Fitting an antibody Fv to archaeal ribosomal protein S26e

The site on archaeal 30S ribosomal protein S26e mixes positively charged, polar and aromatic side chains across strands, loops and a helical stretch. How can a binder cover such a surface and make up for the water it displaces?

Target sequence: MGKRRRGRERLETCSNCGRAVPRDKAVEYNKRTHFTTDMKGEENVTYTEFKTVYYCISCAKHRGIFEKKKEQARRRRERDKYG

Starting Fv: VH: EVQLVESGAEVKKPGSSVKVSCKASGGISASSYVSWVRQAPGQGLEWMGGIDLDDGDTNYAQKFQGRVTITADRSTSTVYMELSGLRSEDTAVYYCARRLPDTVNFLADLWGRGTLVTVSS VL: QSVLTQPPSASGTPGQRVTISCSGSSSNDIDVGFYWYQQLPGTAPKLLIYRNKPADSGVPDRFSGSKSGTSASLAISGLRSEDEADYYCATVDPSKNELVFGGGTKLTVL

This is the structural model for those sequences.
Amino acid sequence: MGKRRRGRERLETCSNCGRAVPRDKAVEYNKRTHFTTDMKGEENVTYTEFKTVYYCISCAKHRGIFEKKKEQARRRRERDKYG
Amino acid sequence: EVQLVESGAEVKKPGSSVKVSCKASGGISASSYVSWVRQAPGQGLEWMGGIDLDDGDTNYAQKFQGRVTITADRSTSTVYMELSGLRSEDTAVYYCARRLPDTVNFLADLWGRGTLVTVSS
Amino acid sequence: QSVLTQPPSASGTPGQRVTISCSGSSSNDIDVGFYWYQQLPGTAPKLLIYRNKPADSGVPDRFSGSKSGTSASLAISGLRSEDEADYYCATVDPSKNELVFGGGTKLTVL
């Protein structure tokens, strides 16, 4: 009989390769997603929302996710400093 | 519903370059990961590379590294693939394929109809 | 190095079950999934199987996938004439960060 797992051992899917990764070992990233309308192509409206995605460590390295997380933190500090 | 509209067929000479476009059209579309996959006549599918429209990051198959460049215009939901140094074996149908939201980058569910690029001497 | 090997052809008669194999050369990550694409004559490929299940509600339940080690299998039960197509397996090569396709299997419905 298999052992029941708690929520922190829940598997997440790597958004790049599809590997199942325990949430505690997954690299979390708050990804900005853009949405664009195309109504006859004359005037496009674009808006942004953030979505939490997960990567395995290998894909996080390939996609530069650690660098992107550092950049997000840097931009937040700059915004808070001037805001 | 959203469709991927690719640019028209092209005939190219060896040594030249081709740039194929792929536009998401017909509604609200999310930026996502877009792949380029080609298929030579009578042959199988071959992944060339892709781009993440949210941050502009690209990744290319090792076979095409240095010859392929994928770019995007997020405001028009258009992706471009440029292949340089064309040879006769580059004659193929070139597909763009978009990842569905909330799936993995390489998982392509929405495909363009393909663009035939013919390289002839 | 990831190479996906498929038989070049397969066949069956209406109503039967057919299985298409896909063999990889690496077994270092059993959590990396396999994808299956169907390509009807003259059309773009269509995602058929994501891991072991139909990719969306438009894919009949008679299509199923399975995985064992570095190998995957597509099963089509209740074979129909409209299933005549080319079928490609695919997986991610995590060391190269690339999508790899198998060579394809032409399914003929007799």

All structures and binding effects described here are computed predictions, and none is a measurement. Numbering is sequential along each chain. Binder residues are marked VH or VL, and unmarked residues belong to the target. Each round tests swaps on the incumbent, the best design so far.

1. Does VH I28->T weaken or strengthen the association with the target? Result: It is predicted to do neither, and the incumbent stays. The CDR-H1 isoleucine only grazes T36 and T37, whereas threonine rests against T37 and hydrogen-bonds to it. The new bond may merely replace one with water.

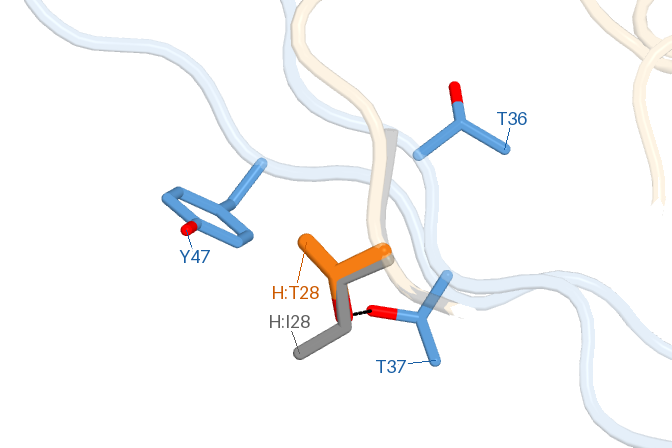
VH I28->T beside T36, T37 and Y47, with the old side chain gray, the new one orange and target residues blue. Each close-up shows one of several predicted models, with close polar atoms joined by dashes; some don't hold up in repeat predictions, and the text doesn't count them.

2. Would you expect VH D52->P to loosen the binder's hold? Result: Yes, the predicted hold loosens greatly, and the swap is dropped. The CDR-H2 aspartate forms salt bridges with K31 and R63, but with proline no reliable binding arrangement emerges. Proline removes the charge and restricts the backbone, and either could be responsible.

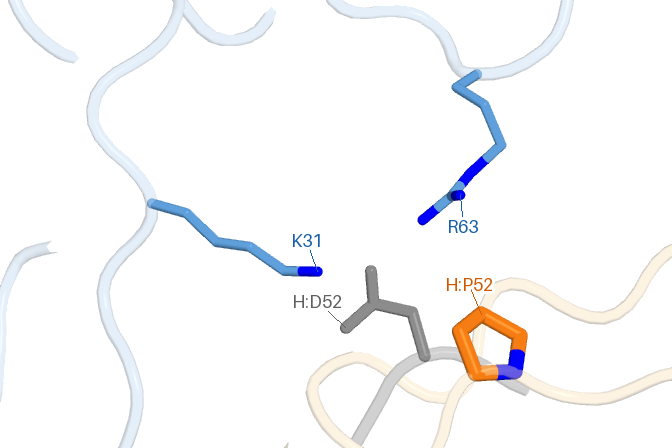
VH D52->P with K31 and R63.

3. Is VH S29->I + VL V32->S an upgrade? Result: Yes, a predicted upgrade, and the pair is carried forward. VH 29, in CDR-H1, keeps its backbone hydrogen bond with T36. Isoleucine's branched side chain may suit this strand-like pairing. In CDR-L1, valine brushes C17 and R19, while serine brushes G18 and R19. Nearby, VL Y35 gains a hydrogen bond to the C17 backbone. Neither swap is tested alone, so the credit cannot be divided.

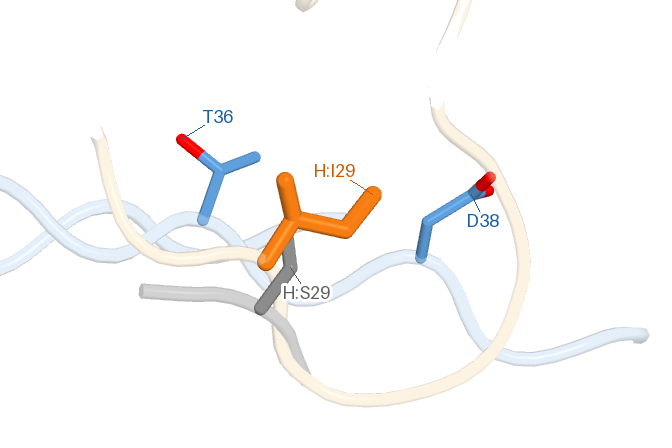
VH S29->I with T36 and D38.

4. Does VH D55->I + VH D57->E weaken or strengthen the association? Result: It weakens it in the prediction, and the incumbent stands. Both CDR-H2 aspartates form salt bridges with K68. The isoleucine instead lies against Y29, R63 and I65 and bonds to K68 through its backbone, while the glutamate touches R63 and K68 without a salt bridge. VH D52 also loses its bridge to K31, and the positive VH R99 ends up near that lysine. The added packing apparently cannot repay the lost charge pairing.

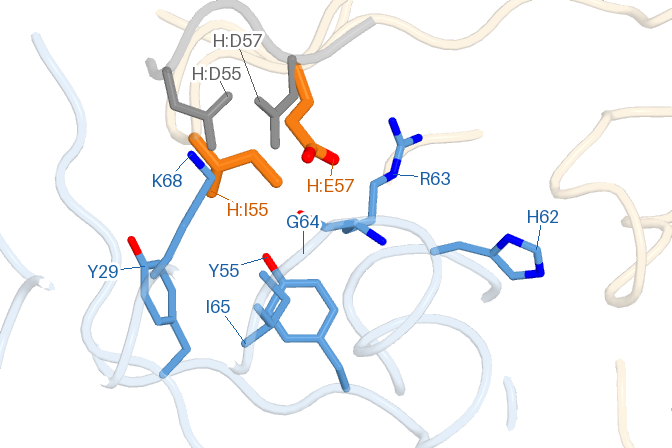
VH D55->I + VH D57->E with Y29, R63, I65 and K68.

5. Would you expect VH N105->R + VL P94->S to loosen the hold? Result: Yes, the modelled hold loosens, so both are discarded. The CDR-H3 asparagine pairs its backbone with S15 and N16 and also hydrogen-bonds to N16. The CDR-L3 proline contacts R19, and its backbone bonds to S58 and H62. The variant binds in a different pose, with arginine against G64 and near the like-charged K68, and serine making no lasting contact. Either swap could drive the shift.

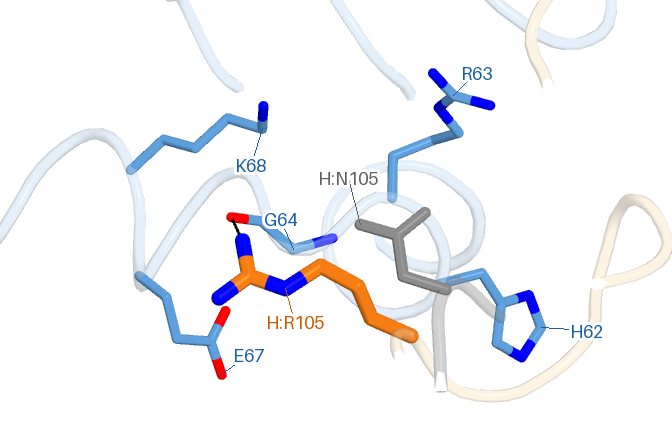
VH N105->R with H62, R63, G64 and K68, the old binder laid onto the new pose.

6. Is VH D52->Y + VH N105->H an upgrade? Result: No, a large predicted downgrade, and it is set aside. The aspartate pairs with K31 and R63, and the asparagine with S15 and N16. With bulkier rings at both positions, the complex cannot be placed with confidence. Lost charge and crowding are plausible causes, but the swaps' effects cannot be separated.

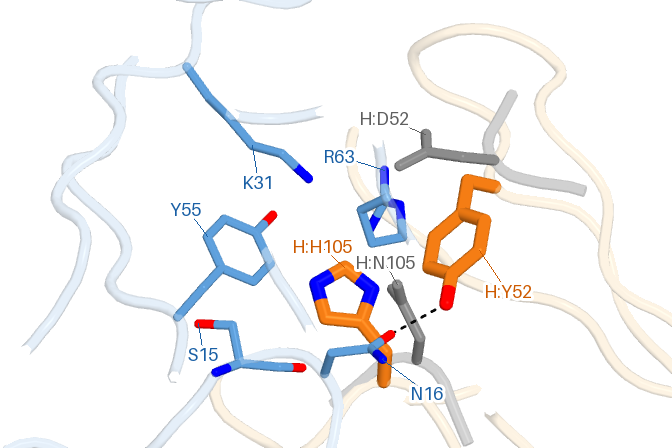
VH D52->Y + VH N105->H with S15, N16, K31 and R63.

7. Does VH V104->P weaken or strengthen the association? Result: It is predicted to strengthen it, and this variant becomes the incumbent. Valine in CDR-H3 touches S15, C17 and G18, whereas proline touches only G18, so the contacts do not explain the gain. Proline may hold the loop in a shape that suits the backbone pairing of neighboring VH N105.

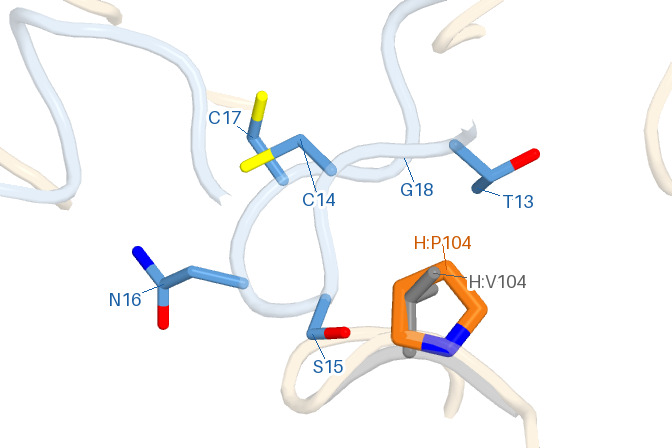
VH V104->P with S15, N16, C17 and G18.

8. Would you expect VH L100->P + VL I30->L to loosen the hold? Result: Yes, the computed hold loosens, and neither swap is kept. These CDR-H3 and CDR-L1 positions make no persistent target contact before or after. Elsewhere, VH G26 and VH G27 lose their backbone bonds to D38, and VH I28 leaves F35 for T36. The effect seems indirect, perhaps acting through loop shape.

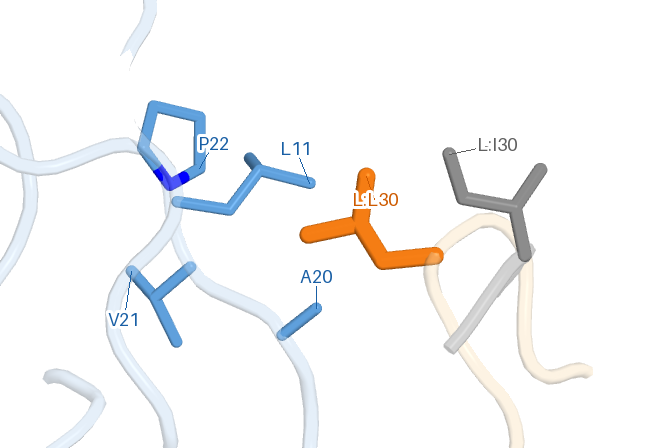
VL I30->L with L11, A20, V21 and P22.

9. Is VH N105->K an upgrade? Result: No, it is predicted to be a severe downgrade, and the incumbent remains. Asparagine bonds to S15 and N16, while the lysine variant yields no dependable pose. This swap isolates the position. Together with the arginine and histidine variants, it suggests that this spot suits a compact, neutral amide better than a larger side chain.

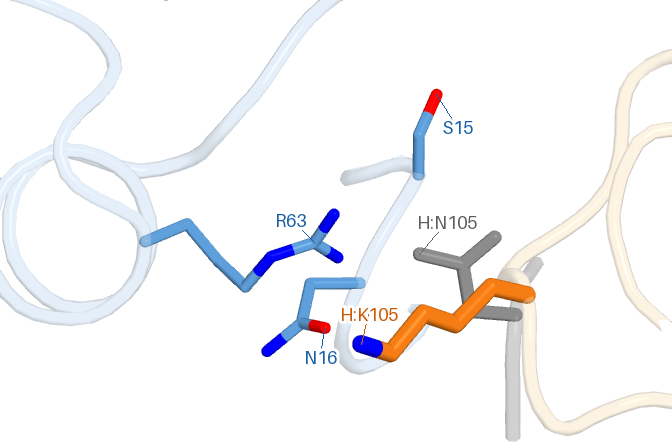
VH N105->K with S15, N16 and R63.

10. Does VH D54->L weaken or strengthen the association? Result: It weakens the predicted association sharply and is rejected. The CDR-H2 aspartate nestles against K31 and T33, forms a salt bridge with K31, and hydrogen-bonds to both the backbone and side chain of H34. Leucine only leans on K31 and R32. VH R99 also comes close to K31, and VL P94 loses its bond to H62. A hydrocarbon of similar size apparently cannot replace the carboxylate.

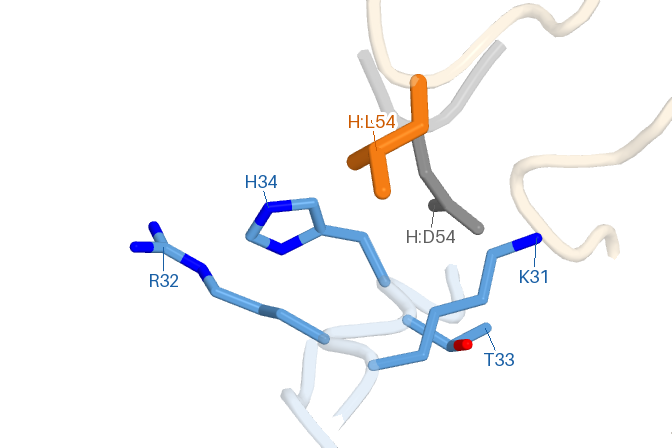
VH D54->L with K31, R32, T33 and H34.

11. Would you expect VH P101->E to loosen the hold? Result: No, the predicted hold is essentially unchanged, and proline stays. This CDR-H3 proline has no stable target contact, whereas glutamate reaches F35 and forms a salt bridge with K51. Since VH D102 already pairs with K51, another acid may add little.

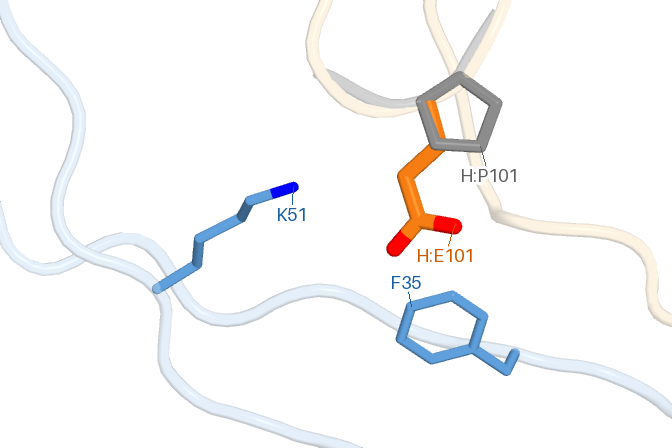
VH P101->E with F35 and K51.

12. Is VH A30->S + VH F106->Y an upgrade? Result: No, more of a sidegrade in the prediction, so the incumbent holds. Each swap adds a hydroxyl. VH 30, in CDR-H1, still rests on F35. VH 106, in CDR-H3, still rests on N16 but loses its backbone bond there. VH D102 gains packing on K51, while VH D54 loses its bond to the H34 backbone. These small changes may offset one another.

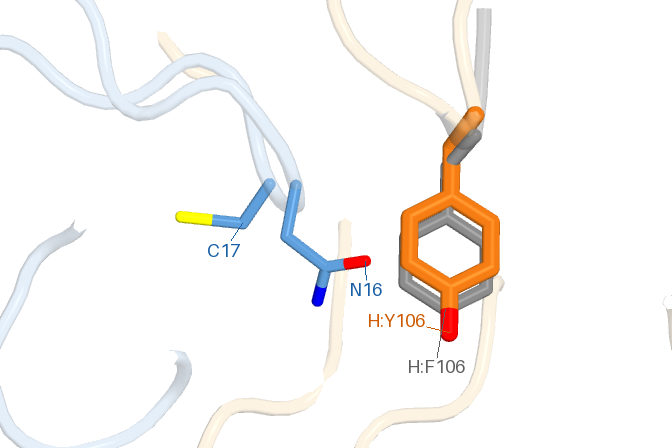
VH F106->Y with N16 and C17.

13. Does VH A30->S alone weaken or strengthen the association? Result: Neither, as modelled, and alanine is retained. Both small side chains sit against F35, and the hydroxyl finds no hydrogen-bond partner on the target.

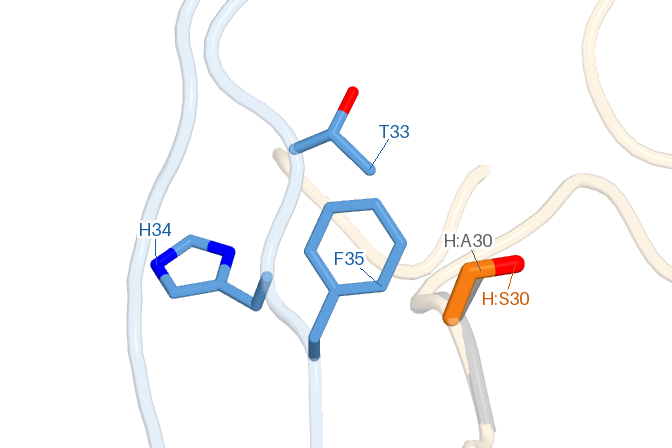
VH A30->S with T33, H34 and F35.

14. Would you expect VH T103->G to loosen the hold? Result: No, the computed hold is about the same, and the swap is not adopted. Threonine and glycine both just skim S15, and neighboring VH P104 now settles against that serine. This CDR-H3 side chain seems to contribute little.

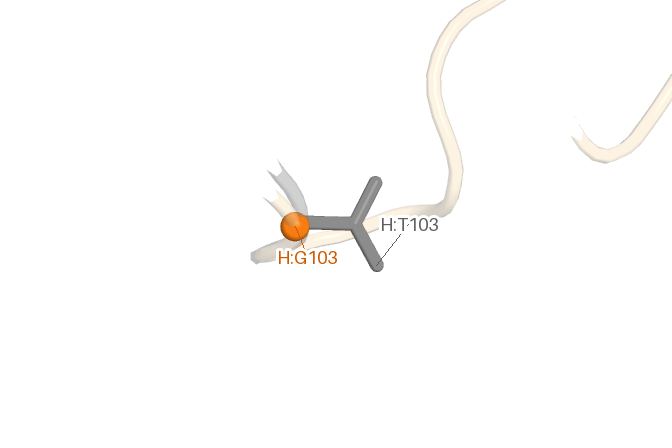
VH T103->G, with no target residue close enough to be drawn.

15. Is VH F106->Y alone an upgrade? Result: No, a predicted sidegrade, and phenylalanine stays. This time tyrosine keeps both the packing and the backbone bond with N16. VH D102 again packs against K51, and VL S95 gains a backbone bond to H62, without a net benefit. Either ring appears to serve.

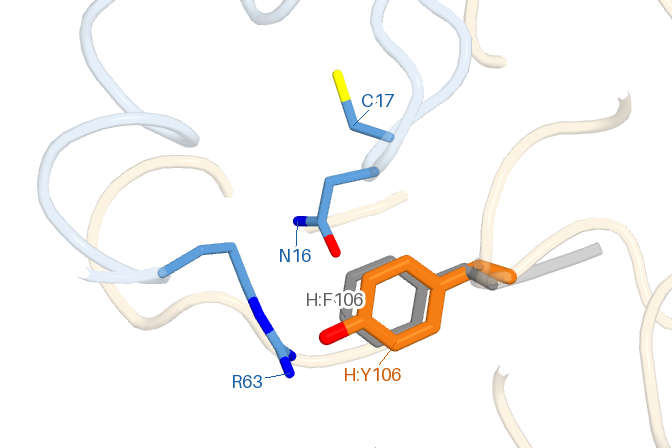
VH F106->Y with N16, C17 and R63.

16. Does VL R51->L weaken or strengthen the association? Result: It is expected to do neither, leaving the incumbent in place. The CDR-L2 arginine hydrogen-bonds to T13, whereas leucine makes only glancing contact with G18. That bond appears dispensable.

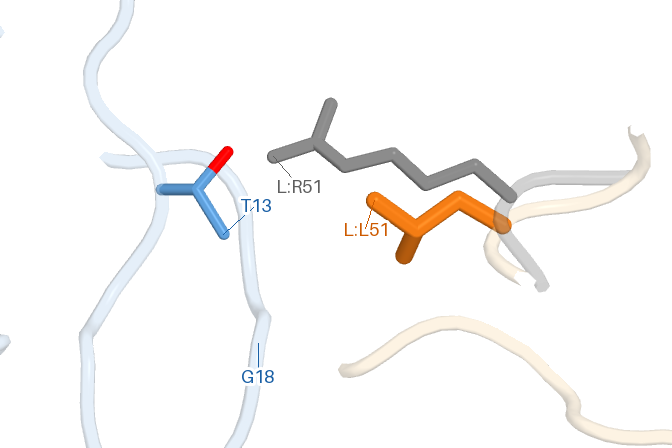
VL R51->L with T13 and G18.

The best design overall is that of round 7, carrying VH S29->I + VH V104->P + VL V32->S. It is predicted to bind far better than the starting Fv, although confidence in its modelled interface is moderate.

Final Fv: VH: EVQLVESGAEVKKPGSSVKVSCKASGGIIASSYVSWVRQAPGQGLEWMGGIDLDDGDTNYAQKFQGRVTITADRSTSTVYMELSGLRSEDTAVYYCARRLPDTPNFLADLWGRGTLVTVSS VL: QSVLTQPPSASGTPGQRVTISCSGSSSNDIDSGFYWYQQLPGTAPKLLIYRNKPADSGVPDRFSGSKSGTSASLAISGLRSEDEADYYCATVDPSKNELVFGGGTKLTVL

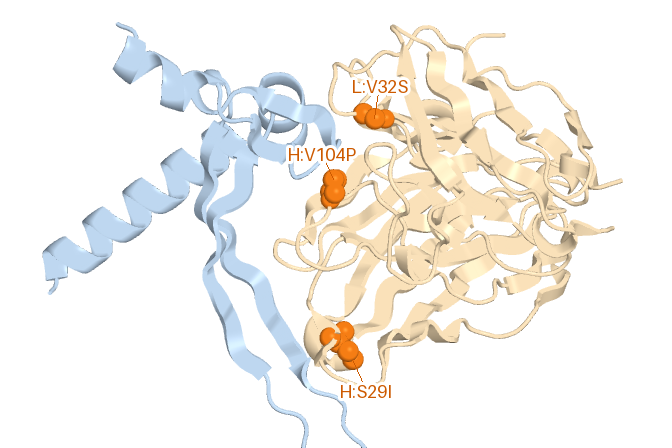
The whole final complex, with the target pale blue, the binder pale orange and side chains that differ from the start as orange spheres.

What does this target want from a binder? The predictions favor an acidic CDR-H2, with VH D52 and VH D54 facing K31, VH D54 also bonding to H34, and VH D55 and VH D57 facing K68. They favor CDR-H1 backbone pairing with H34, T36 and D38. Against the S15 to G18 loop, they favor proline at VH 104 and asparagine at VH 105, with either tested aromatic at VH 106. Isoleucine at VH 29 and serine at VL 32 are supported only as a pair.

There is latitude at VH 28, 30, 101 and 103 and at VL 51, where the tested swaps change predicted binding little, even when they add a polar contact. The predictions argue against trading the CDR-H2 acids for uncharged residues, putting larger or basic side chains at VH 105, and assuming that loop positions without target contacts are free to change.